# Substitutions in a minibinder against an HTH cro/C1-type domain-containing protein

The binder covered a surface of helices and adjoining loops, mixing nonpolar and charged side chains, on its target, an HTH cro/C1-type domain-containing protein.

Target sequence: MAKNQQETHKIQAWSLINRKYLGQGVRVKRFRRPKRSQIRNRVLLAILMAKDMKLSRLAEELSVSSRSVSAWVYEGRIPSRTNLDKVCRHLGYPPHILFNEALLRQSPIVCQPTPSRFMKRTLAHSPQHNAILTGLCMVYDFSVTDVSIWIGVHPGTFRKWLHHCHLPTLALQEKAENFFRIPRHILFADCELH

Starting binder, 90 residues: HSEQEEEEEEIRRRMRRRRRQFYAEAEPLTLDFYDKIQAVNAAASSLSEEEVEEREERARAEFLAKMSRLDEEHRRALEEDEEELRRLRR

Predicted structure:
Amino acid sequence: MAKNQQETHKIQAWSLINRKYLGQGVRVKRFRRPKRSQIRNRVLLAILMAKDMKLSRLAEELSVSSRSVSAWVYEGRIPSRTNLDKVCRHLGYPPHILFNEALLRQSPIVCQPTPSRFMKRTLAHSPQHNAILTGLCMVYDFSVTDVSIWIGVHPGTFRKWLHHCHLPTLALQEKAENFFRIPRHILFADCELH
Amino acid sequence: HSEQEEEEEEIRRRMRRRRRQFYAEAEPLTLDFYDKIQAVNAAASSLSEEEVEEREERARAEFLAKMSRLDEEHRRALEEDEEELRRLRR
């Protein structure tokens, strides 16, 4: 019974995310729409957005081709062992965070590959913030209020998760896991790694 | 510090150790899986398409099973720690 309720909630949450992005995917001829791309590695993109790092800049800093970095983000390709070590060291995350096998086998999401200026200004304040959660808000273009409502926590509580990397209870971590469809060990990795 | 506050802090330290241990155990499992996939790819020209797929699926199934067991053990241990904290705070 509790499992079925969680599965229903998870389906509803994913339906809302898909509706927000895919429903806006109906091309409105009178309005310009931001460019949208299929992203298979949304966690890697989220980390790059949170660090304000373009794909071309990452490629330059790692001395790898831009095509390789694009394949990691858009196609979910796993780097060679040498490049895997480079990117993991450079970004400060282990390989099961940056290139999670279960996550990369999921269908790609459709999102704007560059965060809005509002999201950048609103979310990236502290060096000790939860970069993955912050970047996911940028990837999905979700406000603190949006996520708080859907997870079922007070916005002030969610701000503490983002800006102070507070680690919630296991039950709340599982609610966030259900909403984002991303394992809790990834969502809250910054709280452990820092 | 009261004795209760000391005991709460000890439980919290244990919880942090468990979380760090999870990441430490997950990393070699992930690297081993990627090494196995790379080995299948390196041998692919001498294997049938069916043999490549079978070897990849076997490696993936073993990896996901190990990760699932690790995650469940970690989750159960943390649930027990959280329950102990709740009892102490009553």

Binder helix 1 ran from target L167 and E192 past H185, H96 and P95 to I78 and L84. Helix 2 met target R105, R184, H185, T169 and L170. All structures and effects came from comparing predicted complexes, and none was measured. Each variant was made from, and compared with, the best design up to that point, called the template.

## Positions facing target H185 and L103

D71→Y replaced a helix 2 aspartate that formed a salt bridge with target R184 and a hydrogen bond with H185. Following this substitution, the complex was predicted to be much less stable. The tyrosine lay against target R184 and hydrogen-bonded to it, while binder E82 lost target T169. A neutral ring was probably a poor substitute for a carboxylate beside arginine.

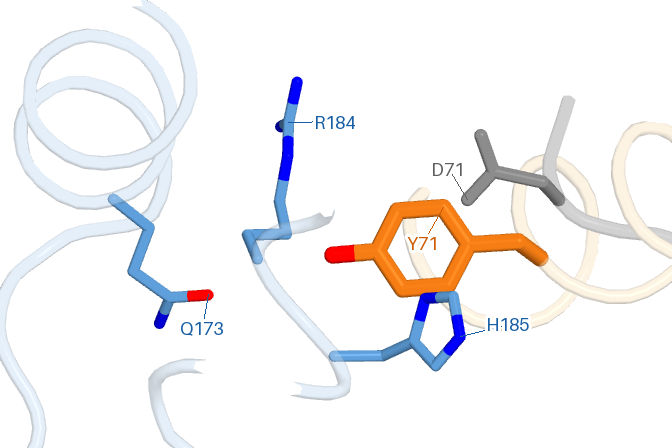
D71→Y near target Q173, R184 and H185, with the old side chain gray, the new one orange and target residues blue. In every panel, a dashed line is a polar contact in that particular model; some don't hold up in repeat predictions, and the text doesn't count them.

F33→L changed a helix 1 residue with no persistent target contact. On this prediction, the substitution would make binding stronger, and it entered the template. The leucine only grazed target L103 and L104, but binder Y34 and R60 gained hydrogen bonds to the backbone of target R81 and L103, respectively. The smaller side chain may have let both helices settle against the target.

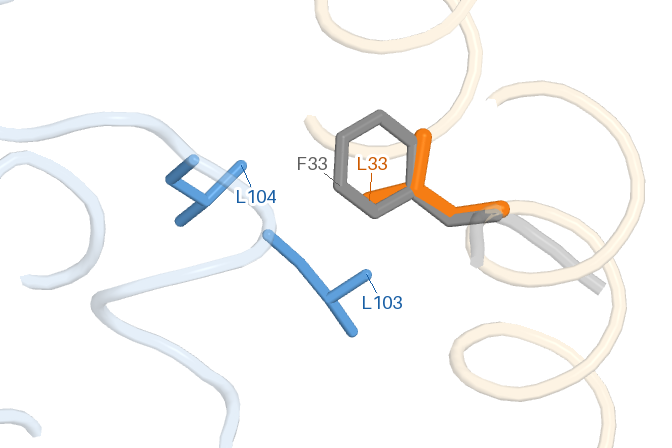
F33→L near target L103 and L104, with the old binder superposed on the new pose.

F22→N and R60→Y were combined. In helix 1, F22 had rested on target H185; in helix 2, R60 had hydrogen-bonded to the backbone of target L103 and touched L104 and the like-charged R105. The predicted verdict was much weaker binding. The variant could not be placed reliably on the target, so its contacts offered no explanation.

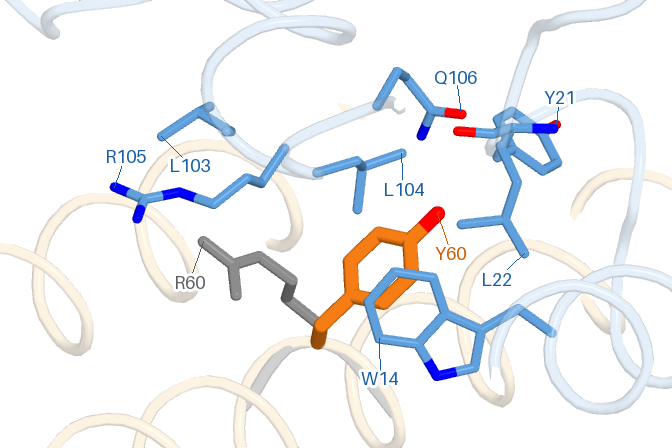
R60→Y near target L22 and L103–Q106, with the variant superposed on the template's pose.

L33→Y enlarged the leucine that grazed target L103 and L104. Introducing it decreased the predicted affinity. The tyrosine met target E101 and the binder shifted, with Y34 trading its hydrogen bonds to the backbone of target P79 and R81 for one to F99. As with the original phenylalanine, an aromatic ring seemed to fit here less well than leucine.

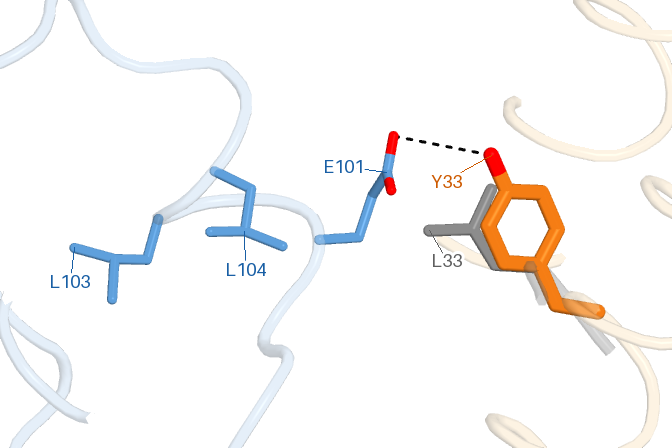
L33→Y near target E101, L103 and L104.

R60→Y was next made alone, replacing the arginine beside target L103, L104 and R105. Predicted binding fell sharply. The tyrosine kept the backbone hydrogen bond to target L103, touched R27 and L104, and removed the like-charge pairing, but binder L64 lost target L104. The bulky ring may have disturbed the local packing. This substitution alone could have accounted for the loss seen in combination with F22→N.

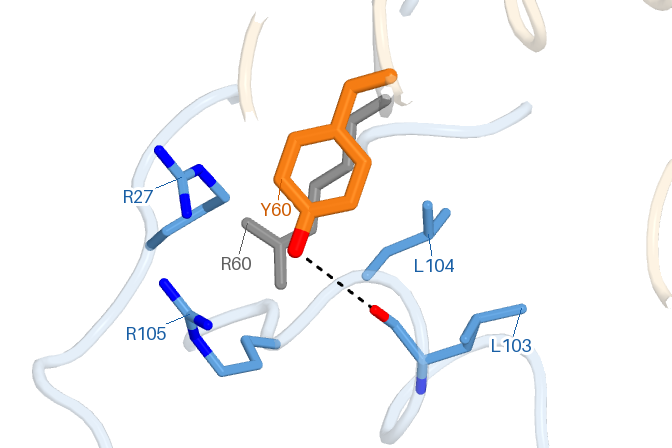
R60→Y near target R27, L103, L104 and R105.

## The helix 1 face and neighbouring helix 2 positions

L78→M altered a helix 2 residue that made no lasting target contact. Against the template, it likely tied on predicted binding and was not kept. The methionine did not engage the target either, so an exchange of similar nonpolar side chains plausibly mattered little, despite added contacts from binder Y23 and L33.

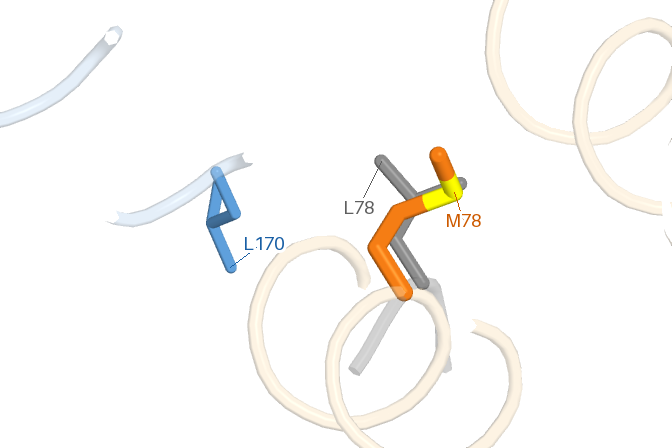
L78→M near target L170.

Y34→F was paired with E56→R. Y34, in helix 1, had lain against target I78, R81, L84 and L103 and hydrogen-bonded to the backbone of P79 and R81; E56, in helix 2, had brushed target R105. Following these substitutions, the modelled complex was less stable. F34 touched target I78, L84 and F99 without the hydrogen bonds, and R56 stayed clear of the target. The binder moved, and its R60 and F63 left target L104. Loss of the anchoring hydroxyl was a plausible cause, although it was not tested separately.

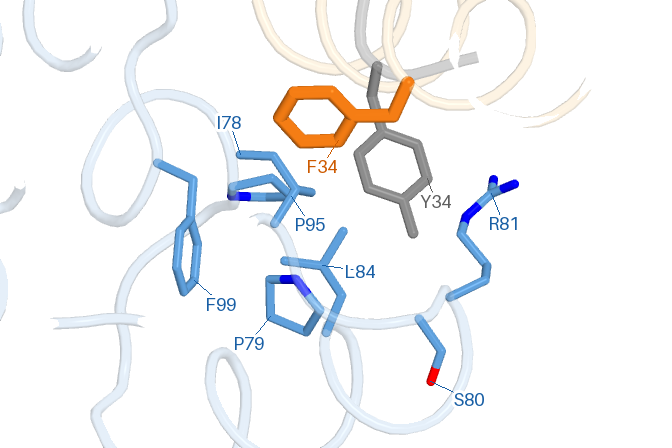
Y34→F near target I78–R81, L84, P95 and F99.

F22→T removed the ring that rested on target H185. On this prediction, it would make binding much weaker. The threonine made no consistent contact, the pose changed, and binder Y34 lost its hydrogen bonds to target P79 and R81. The phenylalanine probably helped position helix 1, a role that a short polar side chain could not fill.

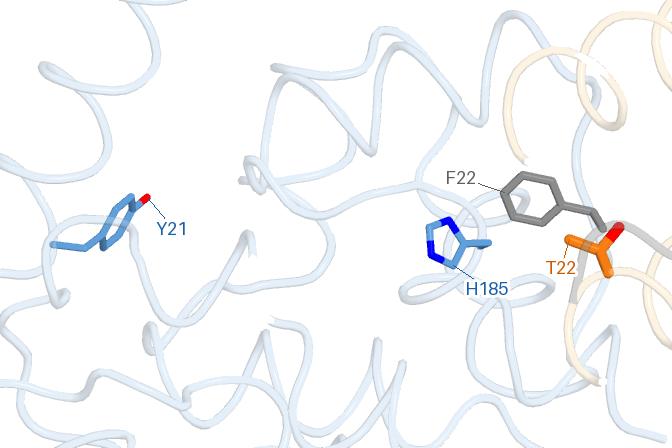
F22→T near target Y21 and H185.

Y23→W replaced a helix 1 tyrosine that touched target H96, H185 and E192 and hydrogen-bonded to the backbone of H185. The prediction was no appreciable difference, and the tyrosine stayed. Tryptophan spread across target P94, H96, I97, A189, E192 and L193 but gave up H185. Broader packing may have offset the missing hydrogen bond.

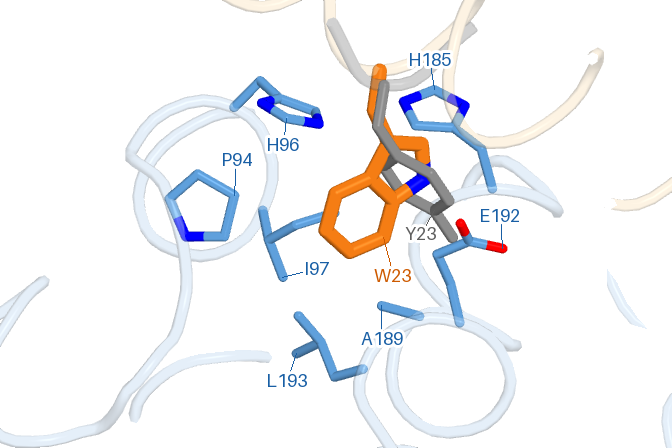
Y23→W near target P94, H96, I97, H185, A189, E192 and L193.

E57→L and L64→F both lay in helix 2, where E57 had no regular target partner and L64 touched target L104. Introducing the pair lowered the computed affinity. L57 remained out of contact, while F64 kept target L104 and reached I11. The binder shifted, and its Y34 lost the hydrogen bond to target R81. The larger ring may have displaced the helices, but the two effects were not separated.

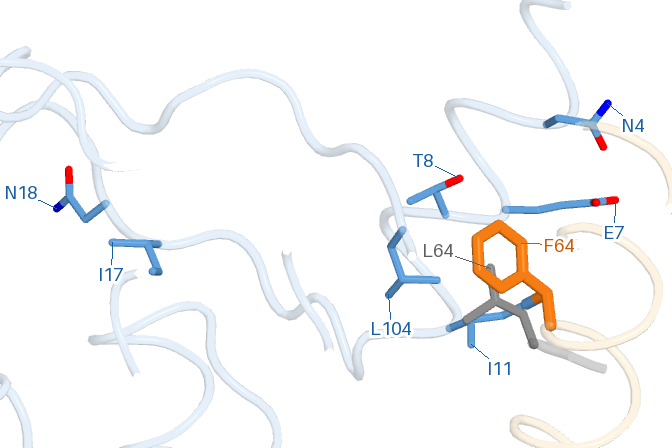
L64→F near target I11, I17, N18 and L104.

## Positions facing target P95, H96 and the flanking sites

E27→F was combined with E82→L. E27, in helix 1, had lightly touched target P95 and H96; E82, in helix 2, had contacted target T169 and L170 and hydrogen-bonded to the backbone of L170. Predicted binding went down steeply. F27 rested on target P95, but L82 was disengaged, and binder R19 and L31 lost target L167 and P95, respectively. Leucine's side chain cannot hydrogen-bond, which may explain part of the joint loss.

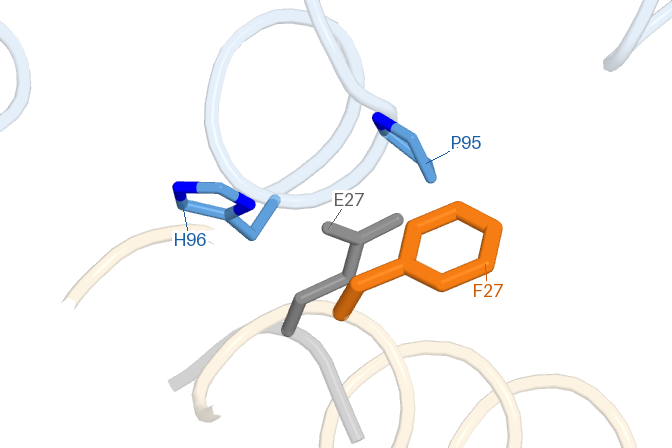
E27→F near target P95 and H96.

Q21→K, at a helix 1 position without a persistent contact, accompanied a repeat of L33→Y beside target L103 and L104. Against the template, this variant likely lost by a wide margin on predicted binding. Y33 again met target E101, with the same rearrangement of binder Y34. The loss exceeded that of L33→Y alone, suggesting an added cost from the lysine, but K21 did not engage the target and the contacts left this unexplained.

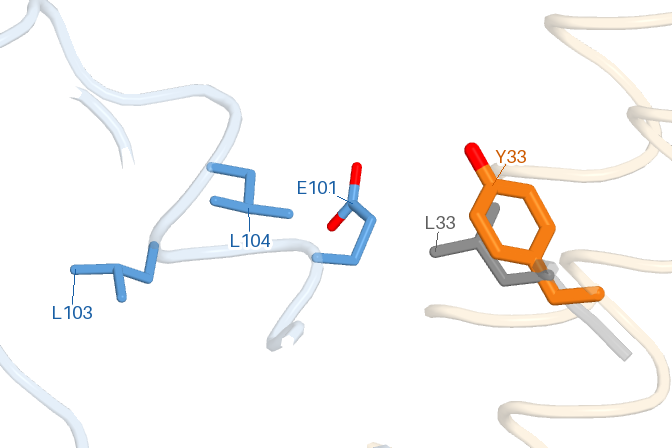
L33→Y near target E101, L103 and L104.

D71→Y was repeated on the template carrying L33, where the aspartate still formed its salt bridge with target R184. Following the substitution, the predicted complex was less stable. The tyrosine hydrogen-bonded to target E177 and R184 and lay against R184 and H185, while binder R75 lost its salt bridge with target E174. In both backgrounds, the new contacts apparently failed to repay the lost charge pairing.

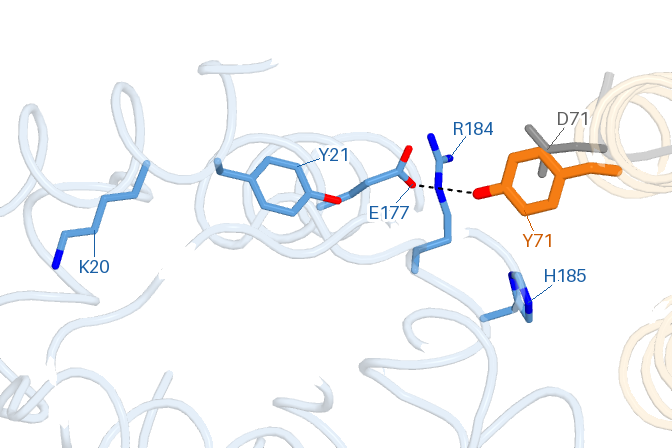
D71→Y near target E177, R184 and H185.

A26→V and I37→T changed helix 1 residues that had rested on target H96 and skimmed target I78, respectively. On this prediction, the pair would weaken binding. V26 kept target H96, T37 lost contact, and the binder moved, again breaking the hydrogen bonds from its Y34 to target P79 and R81. Either extra bulk at 26 or reduced nonpolar surface at 37 could have been responsible.

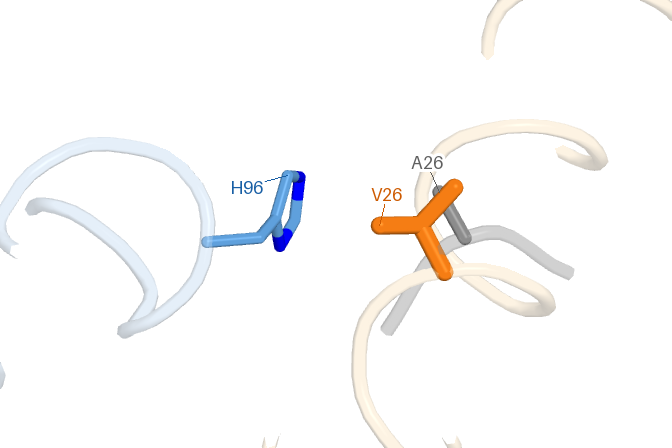
A26→V near target H96.

## The patch from target H96 to L104

T30→F and F63→Y were made together. T30, in helix 1, had touched target H96, and F63, in helix 2, target L104. The predicted verdict was stronger binding, and both entered the template. F30 spanned target P95, H96, F99 and L103, while Y63 kept L104. Binder Y23 and L33 also gained packing with target I97 and L103, respectively. The new ring at 30 plausibly filled a largely nonpolar patch, though neither substitution was tested alone.

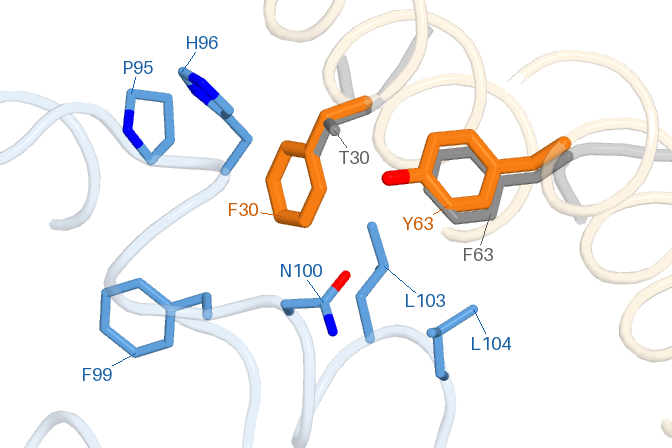
T30→F and F63→Y near target P95, H96, F99, N100, L103 and L104.

L33→D and E82→F replaced the leucine against target L103 and the glutamate hydrogen-bonded to the backbone of target L170. Introducing them greatly decreased the predicted affinity. D33 sat near the like-charged target E101, and F82 lay along target L167, P168 and T169 without the hydrogen bond. The binder shifted, and its F30 lost target L103. Charge repulsion and the missing polar anchor may both have contributed.

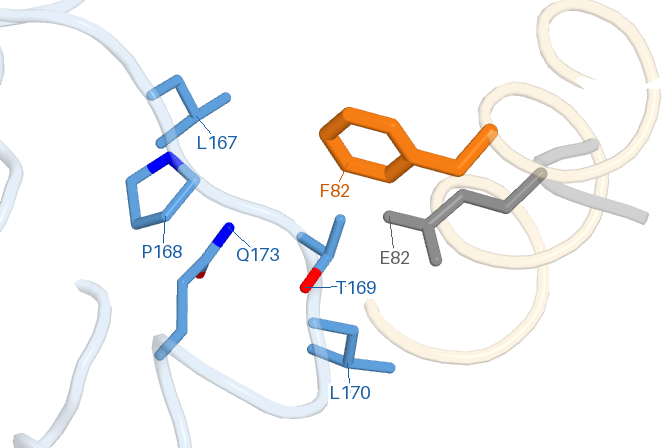
E82→F near target L167–L170 and Q173.

L33→I and R60→W altered the residue resting on target L103 and the one that bonded to its backbone while touching L104 and R105. Computed binding went down. I33 only grazed target L103, and W60 touched target L22 and L104 without the hydrogen bond. Binder Y63 and L64 both lost target L104. This recalled R60→Y and suggested crowding by a large ring, although the isoleucine may have shared the cost.

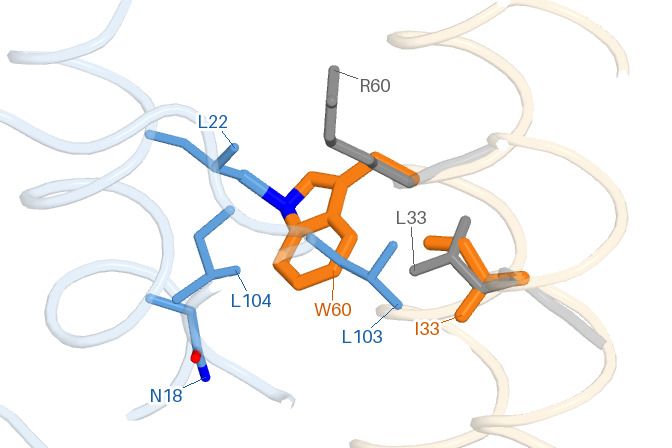
R60→W and L33→I near target N18, L22, L103 and L104, with the old binder superposed on the new pose.

A26→E, at the alanine now just brushing target H96, was paired with R60→H beside target L103–R105. Against the template, the pair likely tied on predicted binding and was not adopted. E26 touched target H96 and H185 and hydrogen-bonded to H185, while binder E27 lost target P95. H60 kept target L104 and the backbone bond to L103. The smaller ring seemed tolerated, although opposing effects could have cancelled.

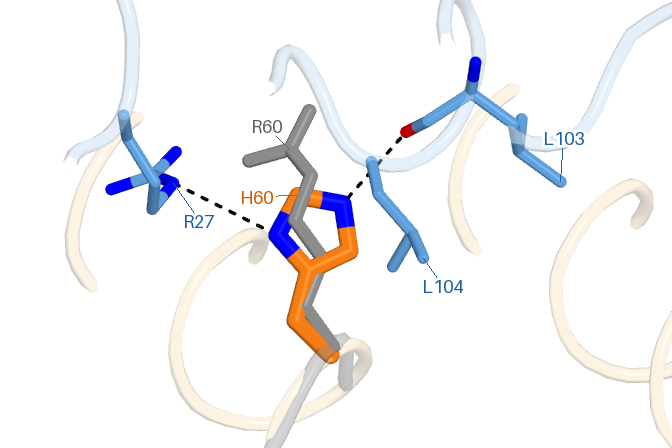
R60→H near target R27, L103 and L104, with the old binder superposed on the new pose.

## The interface as a whole

The best design carried T30→F, F33→L and F63→Y. It was predicted to bind much more strongly than the starting binder, with a confidently modelled interface.

Final binder: HSEQEEEEEEIRRRMRRRRRQFYAEAEPLFLDLYDKIQAVNAAASSLSEEEVEEREERARAEYLAKMSRLDEEHRRALEEDEEELRRLRR

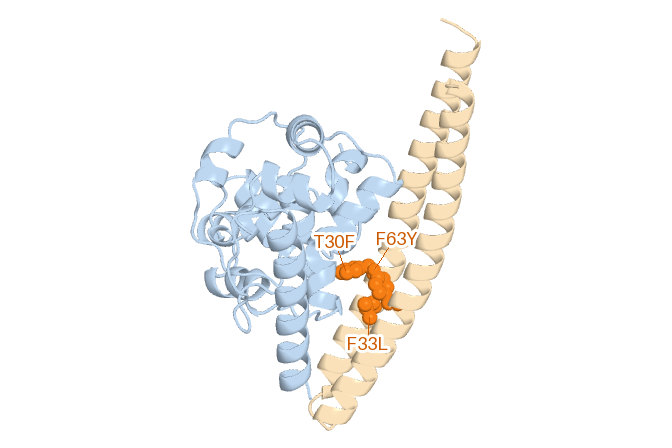
The final complex, with the target pale blue, the binder pale orange and side chains that differ from the start shown as orange spheres.

On helix 1, the predictions favored F22 against target H185, tyrosine or tryptophan at 23, L33 beside target L103, and Y34 bonded to the backbone of target P79 and R81. They also favored F30 across target P95, H96, F99 and L103, in combination with Y63 on target L104. On helix 2, they favored arginine, or possibly histidine, at 60 for the target L103 backbone, L64 against target L104, D71 opposite target R184, and E82 at the target L170 backbone.

The predictions disfavored short polar residues at 22, aromatic rings at 33, large rings at 60 and tyrosine at 71. On evidence from paired substitutions only, they also disfavored aspartate at 33 and nonpolar residues at 82. Overall, they favored close nonpolar packing around target L103 and L104 that left the surrounding hydrogen bonds and salt bridges in place.